# Editing a nanobody against a Bacteroidales anti-sigma factor antagonist

A surface that mixes oily and polar groups sets a binder two tasks: cover the hydrocarbon, and replace the water stripped from everything around it. This site, on an anti-sigma factor antagonist from Bacteroidales, posed that problem. Leucines, an arginine and glutamines projected from a helical face, beside a loop offering a phenylalanine and exposed backbone.

Target sequence: MNVTIKEQDGNMVAFLAGSLDTAAAAETEKAMSPLNDVKGKDIIIDCTDLEYISSAGLRIFLGILQNAQTKGGHVYIKGINDKVRAIFAITGFSNIFQFK

Starting nanobody (VHH): QVQLVESGGGSAQPGGSLRLSCAVSGSTSNIAMVGWFRQAPGKQRELVARINKKGSAPNYADSVKGRFTISRDNGWNTVYLQSNSLKPEDSAVYYCNVVDLDDRDNGVYNYWGQGTQVTVSS

A model of the two together, with the target as the first chain:
Amino acid sequence: MNVTIKEQDGNMVAFLAGSLDTAAAAETEKAMSPLNDVKGKDIIIDCTDLEYISSAGLRIFLGILQNAQTKGGHVYIKGINDKVRAIFAITGFSNIFQFK
Amino acid sequence: QVQLVESGGGSAQPGGSLRLSCAVSGSTSNIAMVGWFRQAPGKQRELVARINKKGSAPNYADSVKGRFTISRDNGWNTVYLQSNSLKPEDSAVYYCNVVDLDDRDNGVYNYWGQGTQVTVSS
């Protein structure tokens, strides 16, 4: 599980690669923690290379969403594959997050 | 584990008001968000209003700003939606939503009520 964070076009973009399973959650949360300090920019979670997400992974995304909302920013999820999309649908989180 | 029961729906005239309530029962560990969503026939479920436990101000859909007010009691046992200046476009099934964090398994859980119908005459 790998996380890369870059600023692109006035947005903060986190590129996720691998499987965000329960075992990877603590390390991934630590790697994504800079997103909690973003102000005045939107956050994009680029999941193009993300193959799986667990409930613990969804909790990380929720924490990022909650923090961004307190700072007036938006969070968008981009590039989810069919497997990850099904996880959002079956958990009901498709309605909670915004997608690009 | 968690049950949500909506009430207060029904029929209204244009310009009228309805107060929706959502009773939250069962075991919750740590509520992260509460909200109201709605779905009209043939449309996708959409956010109406949401309280983020970390935030100070609720979030509202543009279509309801200034007309609807979300609130909750101190214990997070009841969530309300005061729906004023109702329009026929507000007719939908309204769903209560709770997002709960469970520290026992480090997971996140999404709960929905059964819905309550709001019908505004044209």
């Amino acid at each position: 599980m790998n996380v890369t964070i870059k600023e692109q076009d006035g947005n903060m973009v986190a590129f996720l690669a691998g499987s965000l399973d329960t075992a990877a959650a603590a390390e991934t949360e630590k790697a994504m923690s800079p997103l909690n300090d973003v102000k005045g920019k939107d956050i994009i979670i680029d999941c193009t290379d993300l193959e799986y997400i667990s409930s613990a992974g969804l909790r990380i995304f929720l924490g990022i969403l909650q923090n961004a909302q307190t700072k007036g920013g938006h969070v968008y999820i981009k590039g989810i594959n069919d497997k990850v999309r099904a996880i959002f649908a079956i958990t009901g989180f498709s309605n909670i997050f915004q997608f690009k | 584990q968690v049950q949500l029961v909506e009430s207060g729906g029904g029929s209204a005239q244009p310009g009228g008001s309805l107060r929706l309530s959502c009773a939250v029962s069962g075991s919750t560990s740590n509520i992260a968000m509460v909200g109201w969503f709605r779905q009209a026939p043939g449309k996708q479920r959409e956010l109406v209003a949401r309280i983020n436990k970390k935030g100070s101000a609720p979030n509202y859909a543009d279509s309801v700003k200034g007309r609807f007010t979300i609130s909750r009691d101190n214990g997070w046992n009841t969530v309300y939606l005061q729906s004023n200046s109702l329009k026929p476009e507000d007719s939908a099934v309204y769903y209560c939503n709770v997002v709960d964090l469970d520290d026992r398994d480090n997971g996140v859980y999404n709960y929905w009520g059964q819905g309550t119908q709001v019908t505004v005459s044209s």

Residues are numbered sequentially along each chain, not by an antibody scheme. All structures and effects here were computed, with each outcome reflecting how a model rated the interface rather than any measurement. Each design was made from, and compared with, the best so far, called the reference.

## N106D

The binder's N106, in CDR3, only grazed target A56 and R59. With aspartate there, predicted affinity fell. D106 stayed marginal, now also brushing target S55, and binder N52 lost its hydrogen bond to target Q69. An acid near an arginine can look attractive, but no salt bridge formed, so the charge may have brought a cost with no return.

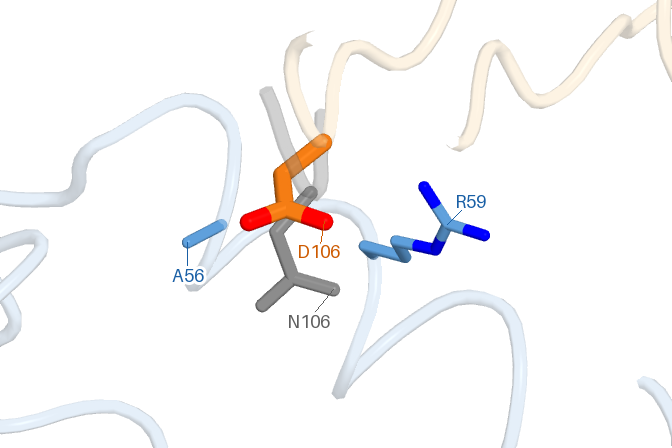
N106D near target A56 and R59, with the old side chain gray, the new one orange and target residues blue. Throughout, dashed lines are the polar contacts of just the one model drawn; some don't hold up in repeat predictions, and the text doesn't count them.

## N30S

N30, in the binder's CDR1, had no persistent contact with the target. The serine design ranked lower. S30 made no steady contact either, so the interface does not explain the result.

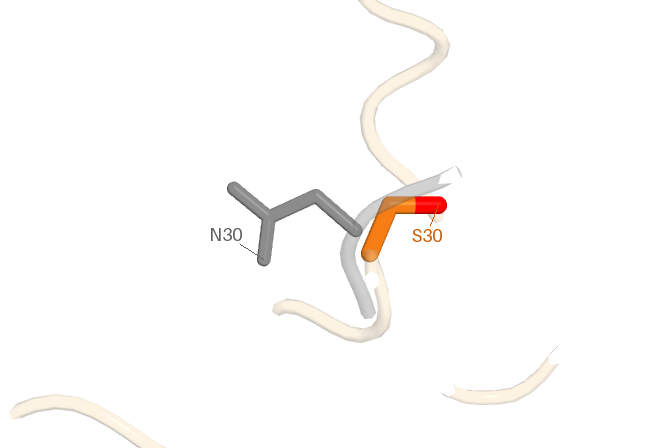
N30S, with no target residue close enough to draw.

## V108S

Binder V108, in CDR3, nestled against target L58, R59 and F93 while its backbone hydrogen-bonded to target S55. Serine came out far behind in the prediction, and the model could no longer place the binder confidently. A small hydroxyl group is a poor cover for leucine and phenylalanine, which suggests that valine served as a hydrophobic anchor.

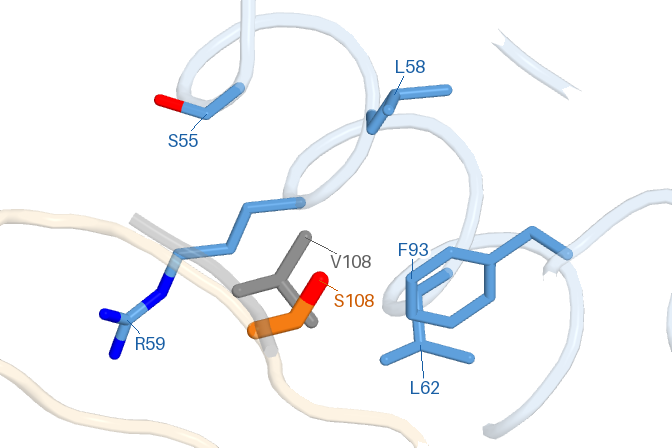
V108S among target S55, L58, R59, L62 and F93.

## D102Y

The binder's D102, also in CDR3, hydrogen-bonded to target R59 through its backbone. Predicted affinity fell sharply with tyrosine. Y102 had no steady target contact, and binder R50 gained a hydrogen bond to the backbone of target I96. The bulky ring, or the lost charge, may have disturbed the loop: even a backbone contact can depend on the side chain.

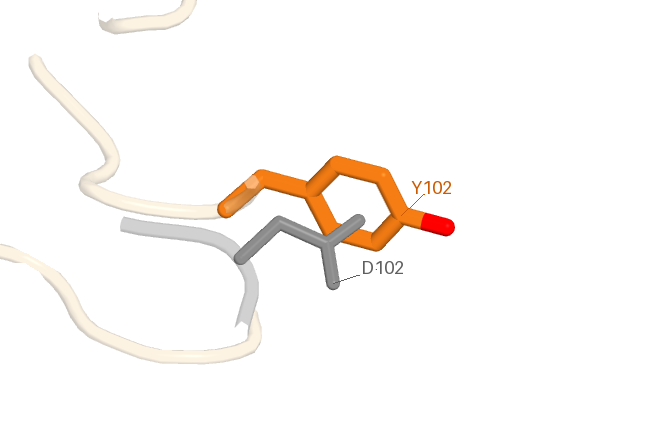
D102Y, with the old binder laid onto the new pose and no target residue close enough to draw.

## V99I

V99, at the base of the binder's CDR3, rested on target L62 and F93. Isoleucine was predicted to be beneficial, and this design became the reference. I99 kept both partners and reached target I96, although binder M33 lost contact with target L62. The extra carbon probably filled the hydrophobic patch more fully while preserving valine's branched shape.

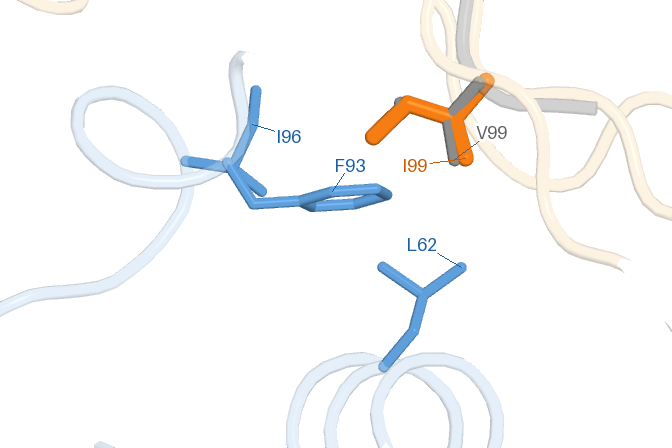
V99I against target L62, F93 and I96.

## N106R

In the new reference, binder N106 hydrogen-bonded to target R59. Arginine was predicted to be neutral and was not kept. R106 traded that bond for a salt bridge with target E29. Water competes well for charges at the edge of an interface, which may be why the new pair brought no gain.

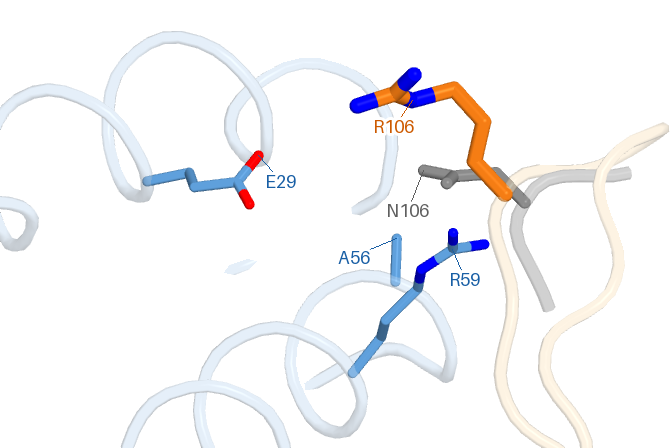
N106R with target E29, A56 and R59.

## D103M

Binder D103, in CDR3, formed a salt bridge with target R59. The methionine design came out behind in the prediction. M103 merely brushed R59; elsewhere, binder N52 lost its bond to target Q69 and binder R50 gained one to the backbone of target I96. Removing negative charge from beside the arginine was the likely cost.

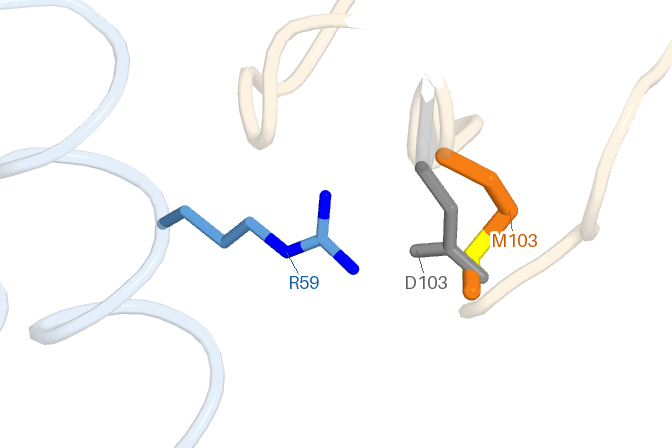
D103M beside target R59.

## R50Q

R50, at the start of the binder's CDR2, made only glancing contact with target L65, Q69 and I96. Predicted affinity rose with glutamine, which joined V99I in the reference. Q50 hydrogen-bonded to target Q69, and binder M33 again packed against target L62. A shorter, neutral amide plausibly suited this partly hydrophobic spot better than a long cation with no acidic partner.

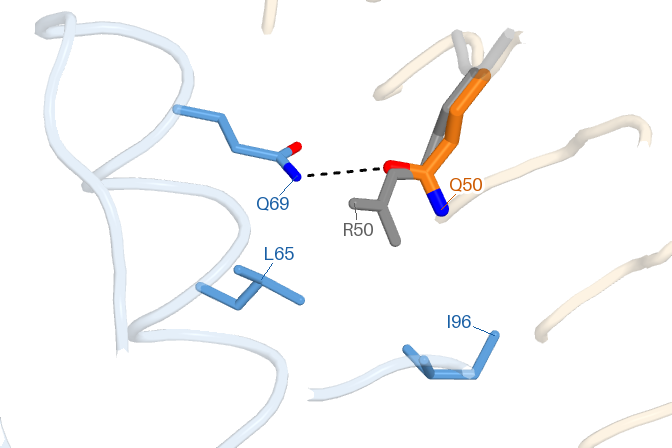
R50Q near target L65, Q69 and I96.

## D103P

Binder D103 still held its salt bridge to target R59. With proline in its place, the design ranked lower. P103 was left with only faint contact to R59. Like methionine, proline removed the charge, and its ring may also have constrained the loop.

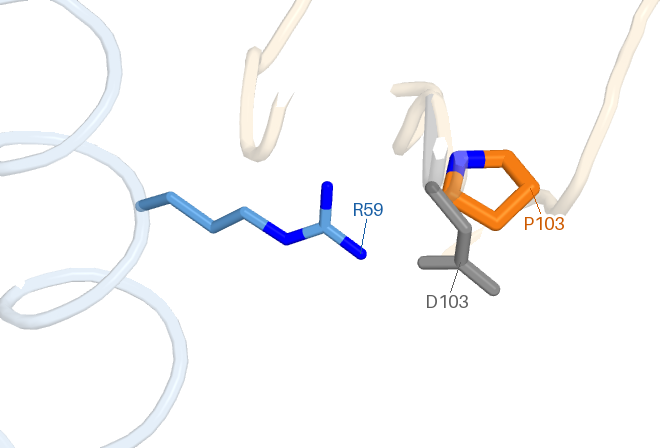
D103P beside target R59.

## N106G

In this reference, binder N106 was back to skimming target A56 and R59. Glycine left predicted affinity about the same, and the reference stood. G106 skimmed the same residues, suggesting that the asparagine side chain contributed little.

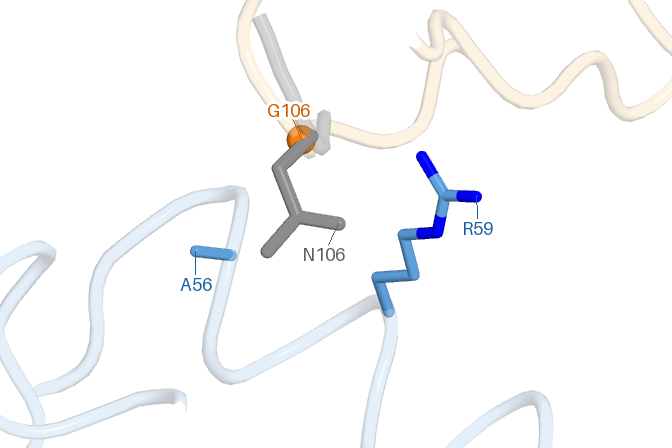
N106G near target A56 and R59.

## N110E

The binder's N110, late in CDR3, hydrogen-bonded to the backbone of target T91 and G92 and lay against target F93. Glutamate was predicted to be strongly deleterious, and no reliable binding arrangement emerged. Asparagine's amide can donate hydrogen bonds to backbone carbonyls. A longer, charged carboxylate cannot, and was probably a poor match for this loop.

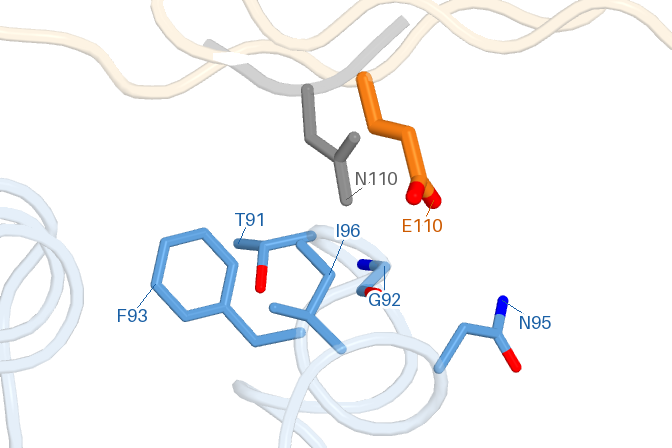
N110E by target T91, G92, F93, N95 and I96.

## N110W

Tryptophan next replaced binder N110, the amide that bonded to the backbone of target T91 and G92 and touched F93. The design ranked far lower. W110 kept the T91 bond and spread over target T91, G92, F93 and I96, but lost the G92 bond. Binder M33, F37 and R45 also lost their packing on target Q66, I96 and N95, respectively. The large ring apparently made its contacts at the expense of the wider fit.

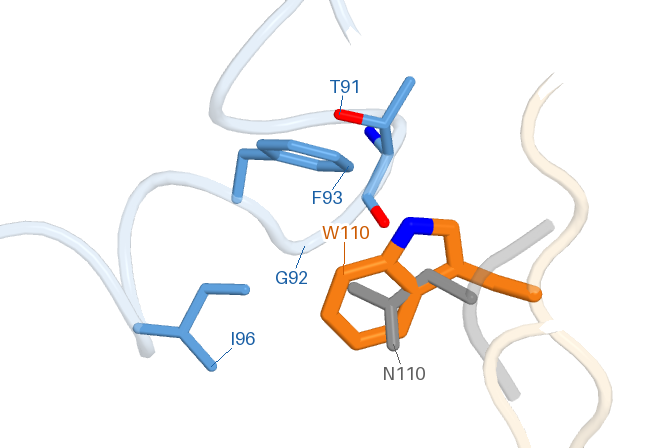
N110W against target T91, G92, F93 and I96.

## G55Q

G55, in the binder's CDR2, lay just within reach of target T70. Glutamine came out ahead in the prediction and was carried forward with V99I/R50Q. Q55 hydrogen-bonded to the backbone of target Q69 and packed against Q69 and T70. Across the interface, binder W112 gained a bond to the backbone of target G92. The new side chain seems to have engaged a stretch of helix that glycine left unused.

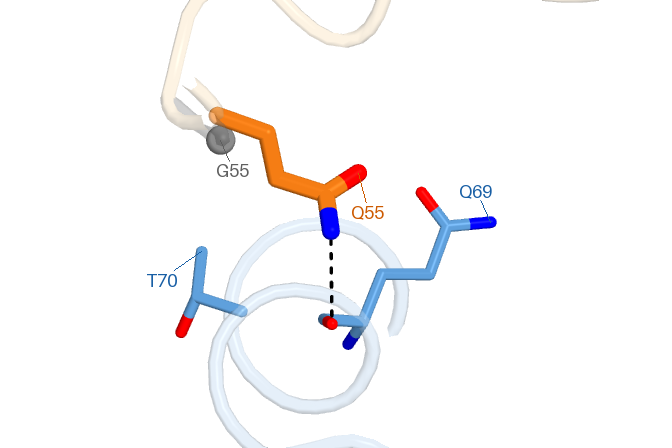
G55Q against target Q69 and T70.

## N106Q

Binder N106 remained on the fringe of target A56 and R59. Glutamine made no real difference to predicted affinity and was not adopted. Q106 touched the same pair just as lightly, consistent with a peripheral position where only aspartate had been penalized.

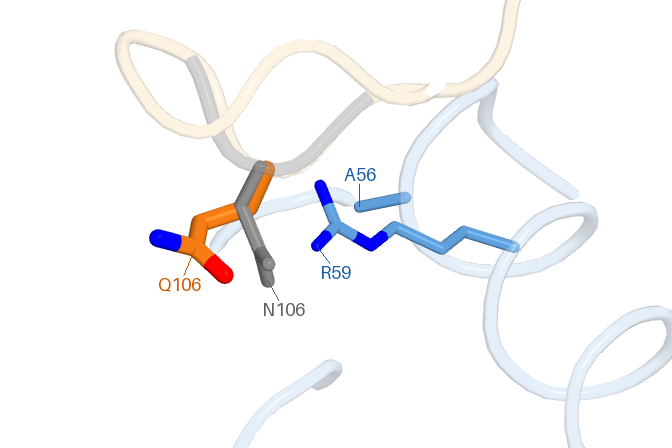
N106Q near target A56 and R59.

## D103E

This edit lengthened binder D103, the salt-bridge partner of target R59, by one carbon. The design ranked level with the reference, which was retained. E103 only grazed R59, while binder K54 gained a hydrogen bond to target N67. Set beside methionine and proline, this suggests that nearby negative charge mattered more than the exact salt bridge, though the new bond may have compensated.

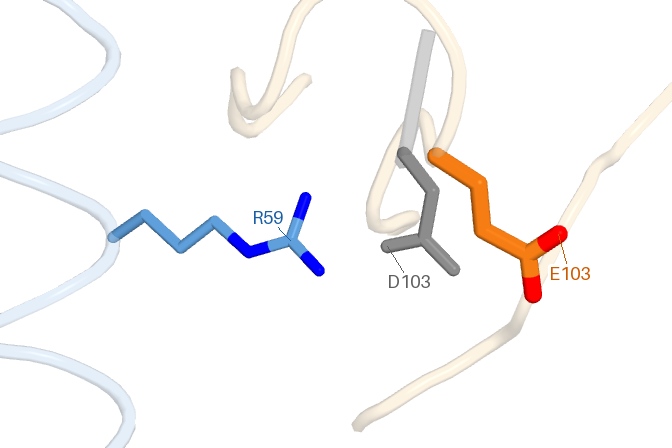
D103E beside target R59.

## G107A

The backbone of binder G107, in CDR3, hydrogen-bonded to target R59. Alanine was predicted to be neutral, so glycine stayed. A107 preserved the bond, and binder K54 again picked up one to target N67. There was apparently room for a methyl group, but little for it to add.

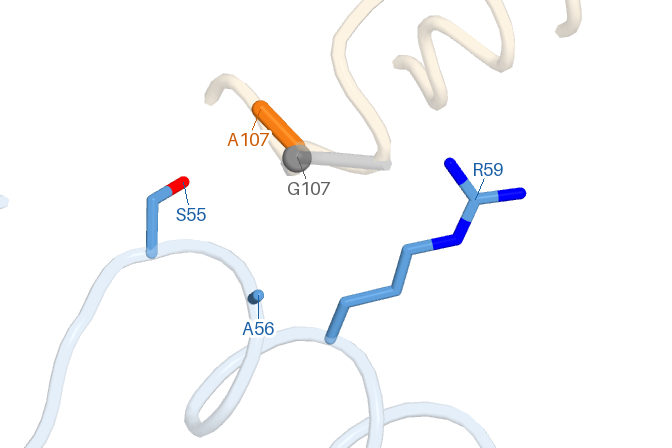
G107A near target S55, A56 and R59.

## K54P

Binder K54, in CDR2, leaned on target Q66. Predicted affinity was lower with proline. P54 made only slight contact with target Q66 and T70, and binder Q50 lost its bond to target Q69. Proline lacks lysine's reach and restricts the backbone, so it may have both given up packing and shifted CDR2.

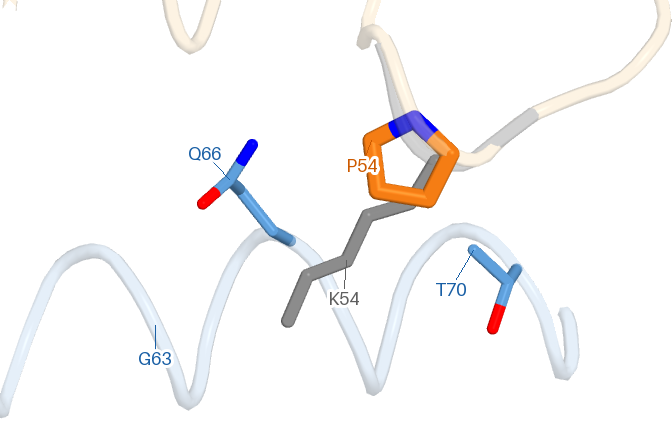
K54P near target G63, Q66 and T70.

## N110H

Histidine was placed at binder N110, which still linked the backbone of target T91 and G92 and rested on F93. Predicted affinity fell steeply. H110 kept the G92 bond and packed on target G92, F93 and I96, but the T91 bond disappeared. Binder W112 lost both its bond to target G92 and its contact with I96. As with glutamate and tryptophan, a larger side chain seemed unable to reproduce asparagine's compact fit.

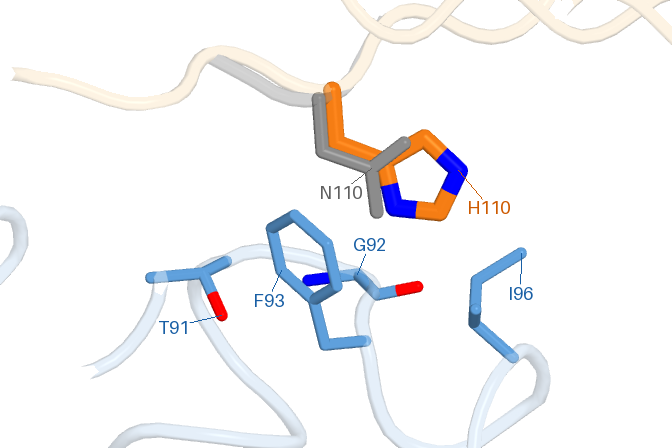
N110H against target T91, G92, F93 and I96.

## M33H

M33, in the binder's CDR1, lay across target L65 and Q66. Histidine came out far behind in the prediction. H33 held no lasting target contact, and binder K54 slipped off target Q66. A rigid, polar ring probably could not follow the helix surface as flexible, nonpolar methionine did.

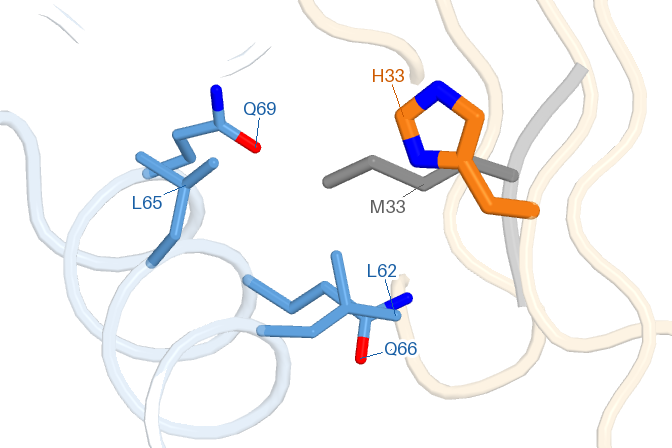
M33H near target L62, L65, Q66 and Q69.

## What this target wants from a binder

The best design was R50Q/G55Q/V99I, which ranked far higher than the starting nanobody and had a confidently predicted interface.

Final sequence: QVQLVESGGGSAQPGGSLRLSCAVSGSTSNIAMVGWFRQAPGKQRELVAQINKKQSAPNYADSVKGRFTISRDNGWNTVYLQSNSLKPEDSAVYYCNVIDLDDRDNGVYNYWGQGTQVTVSS

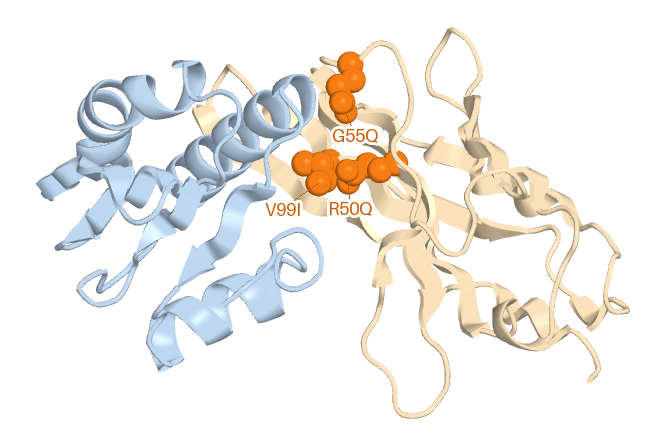
The final complex, with the target pale blue, the binder pale orange and side chains that differ from the start as orange spheres.

The predictions favored nonpolar side chains over the target's L58, L62, L65, F93 and I96: valine at binder position 108, isoleucine at 99 and methionine at 33. Polar replacements at 108 and 33 were among the most damaging edits.

Around that core, the model preferred neutral amides. Binder Q50, N52 and Q55 engaged the target helix from Q66 to T70, with K54 packing alongside. Binder N110 fitted the backbone of target T91 and G92 as none of its larger replacements did. At target R59, the predictions favored keeping D102, an acid at binder position 103 and the backbone contacts of CDR3.

Binder position 106 tolerated everything tried except aspartate, and 107 accepted alanine, but neither offered a gain. The predictions argued against bulky rings at binder positions 102 and 110, proline at 54 and 103, and serine at 30, and they rewarded new contacts only when the established anchors stayed in place.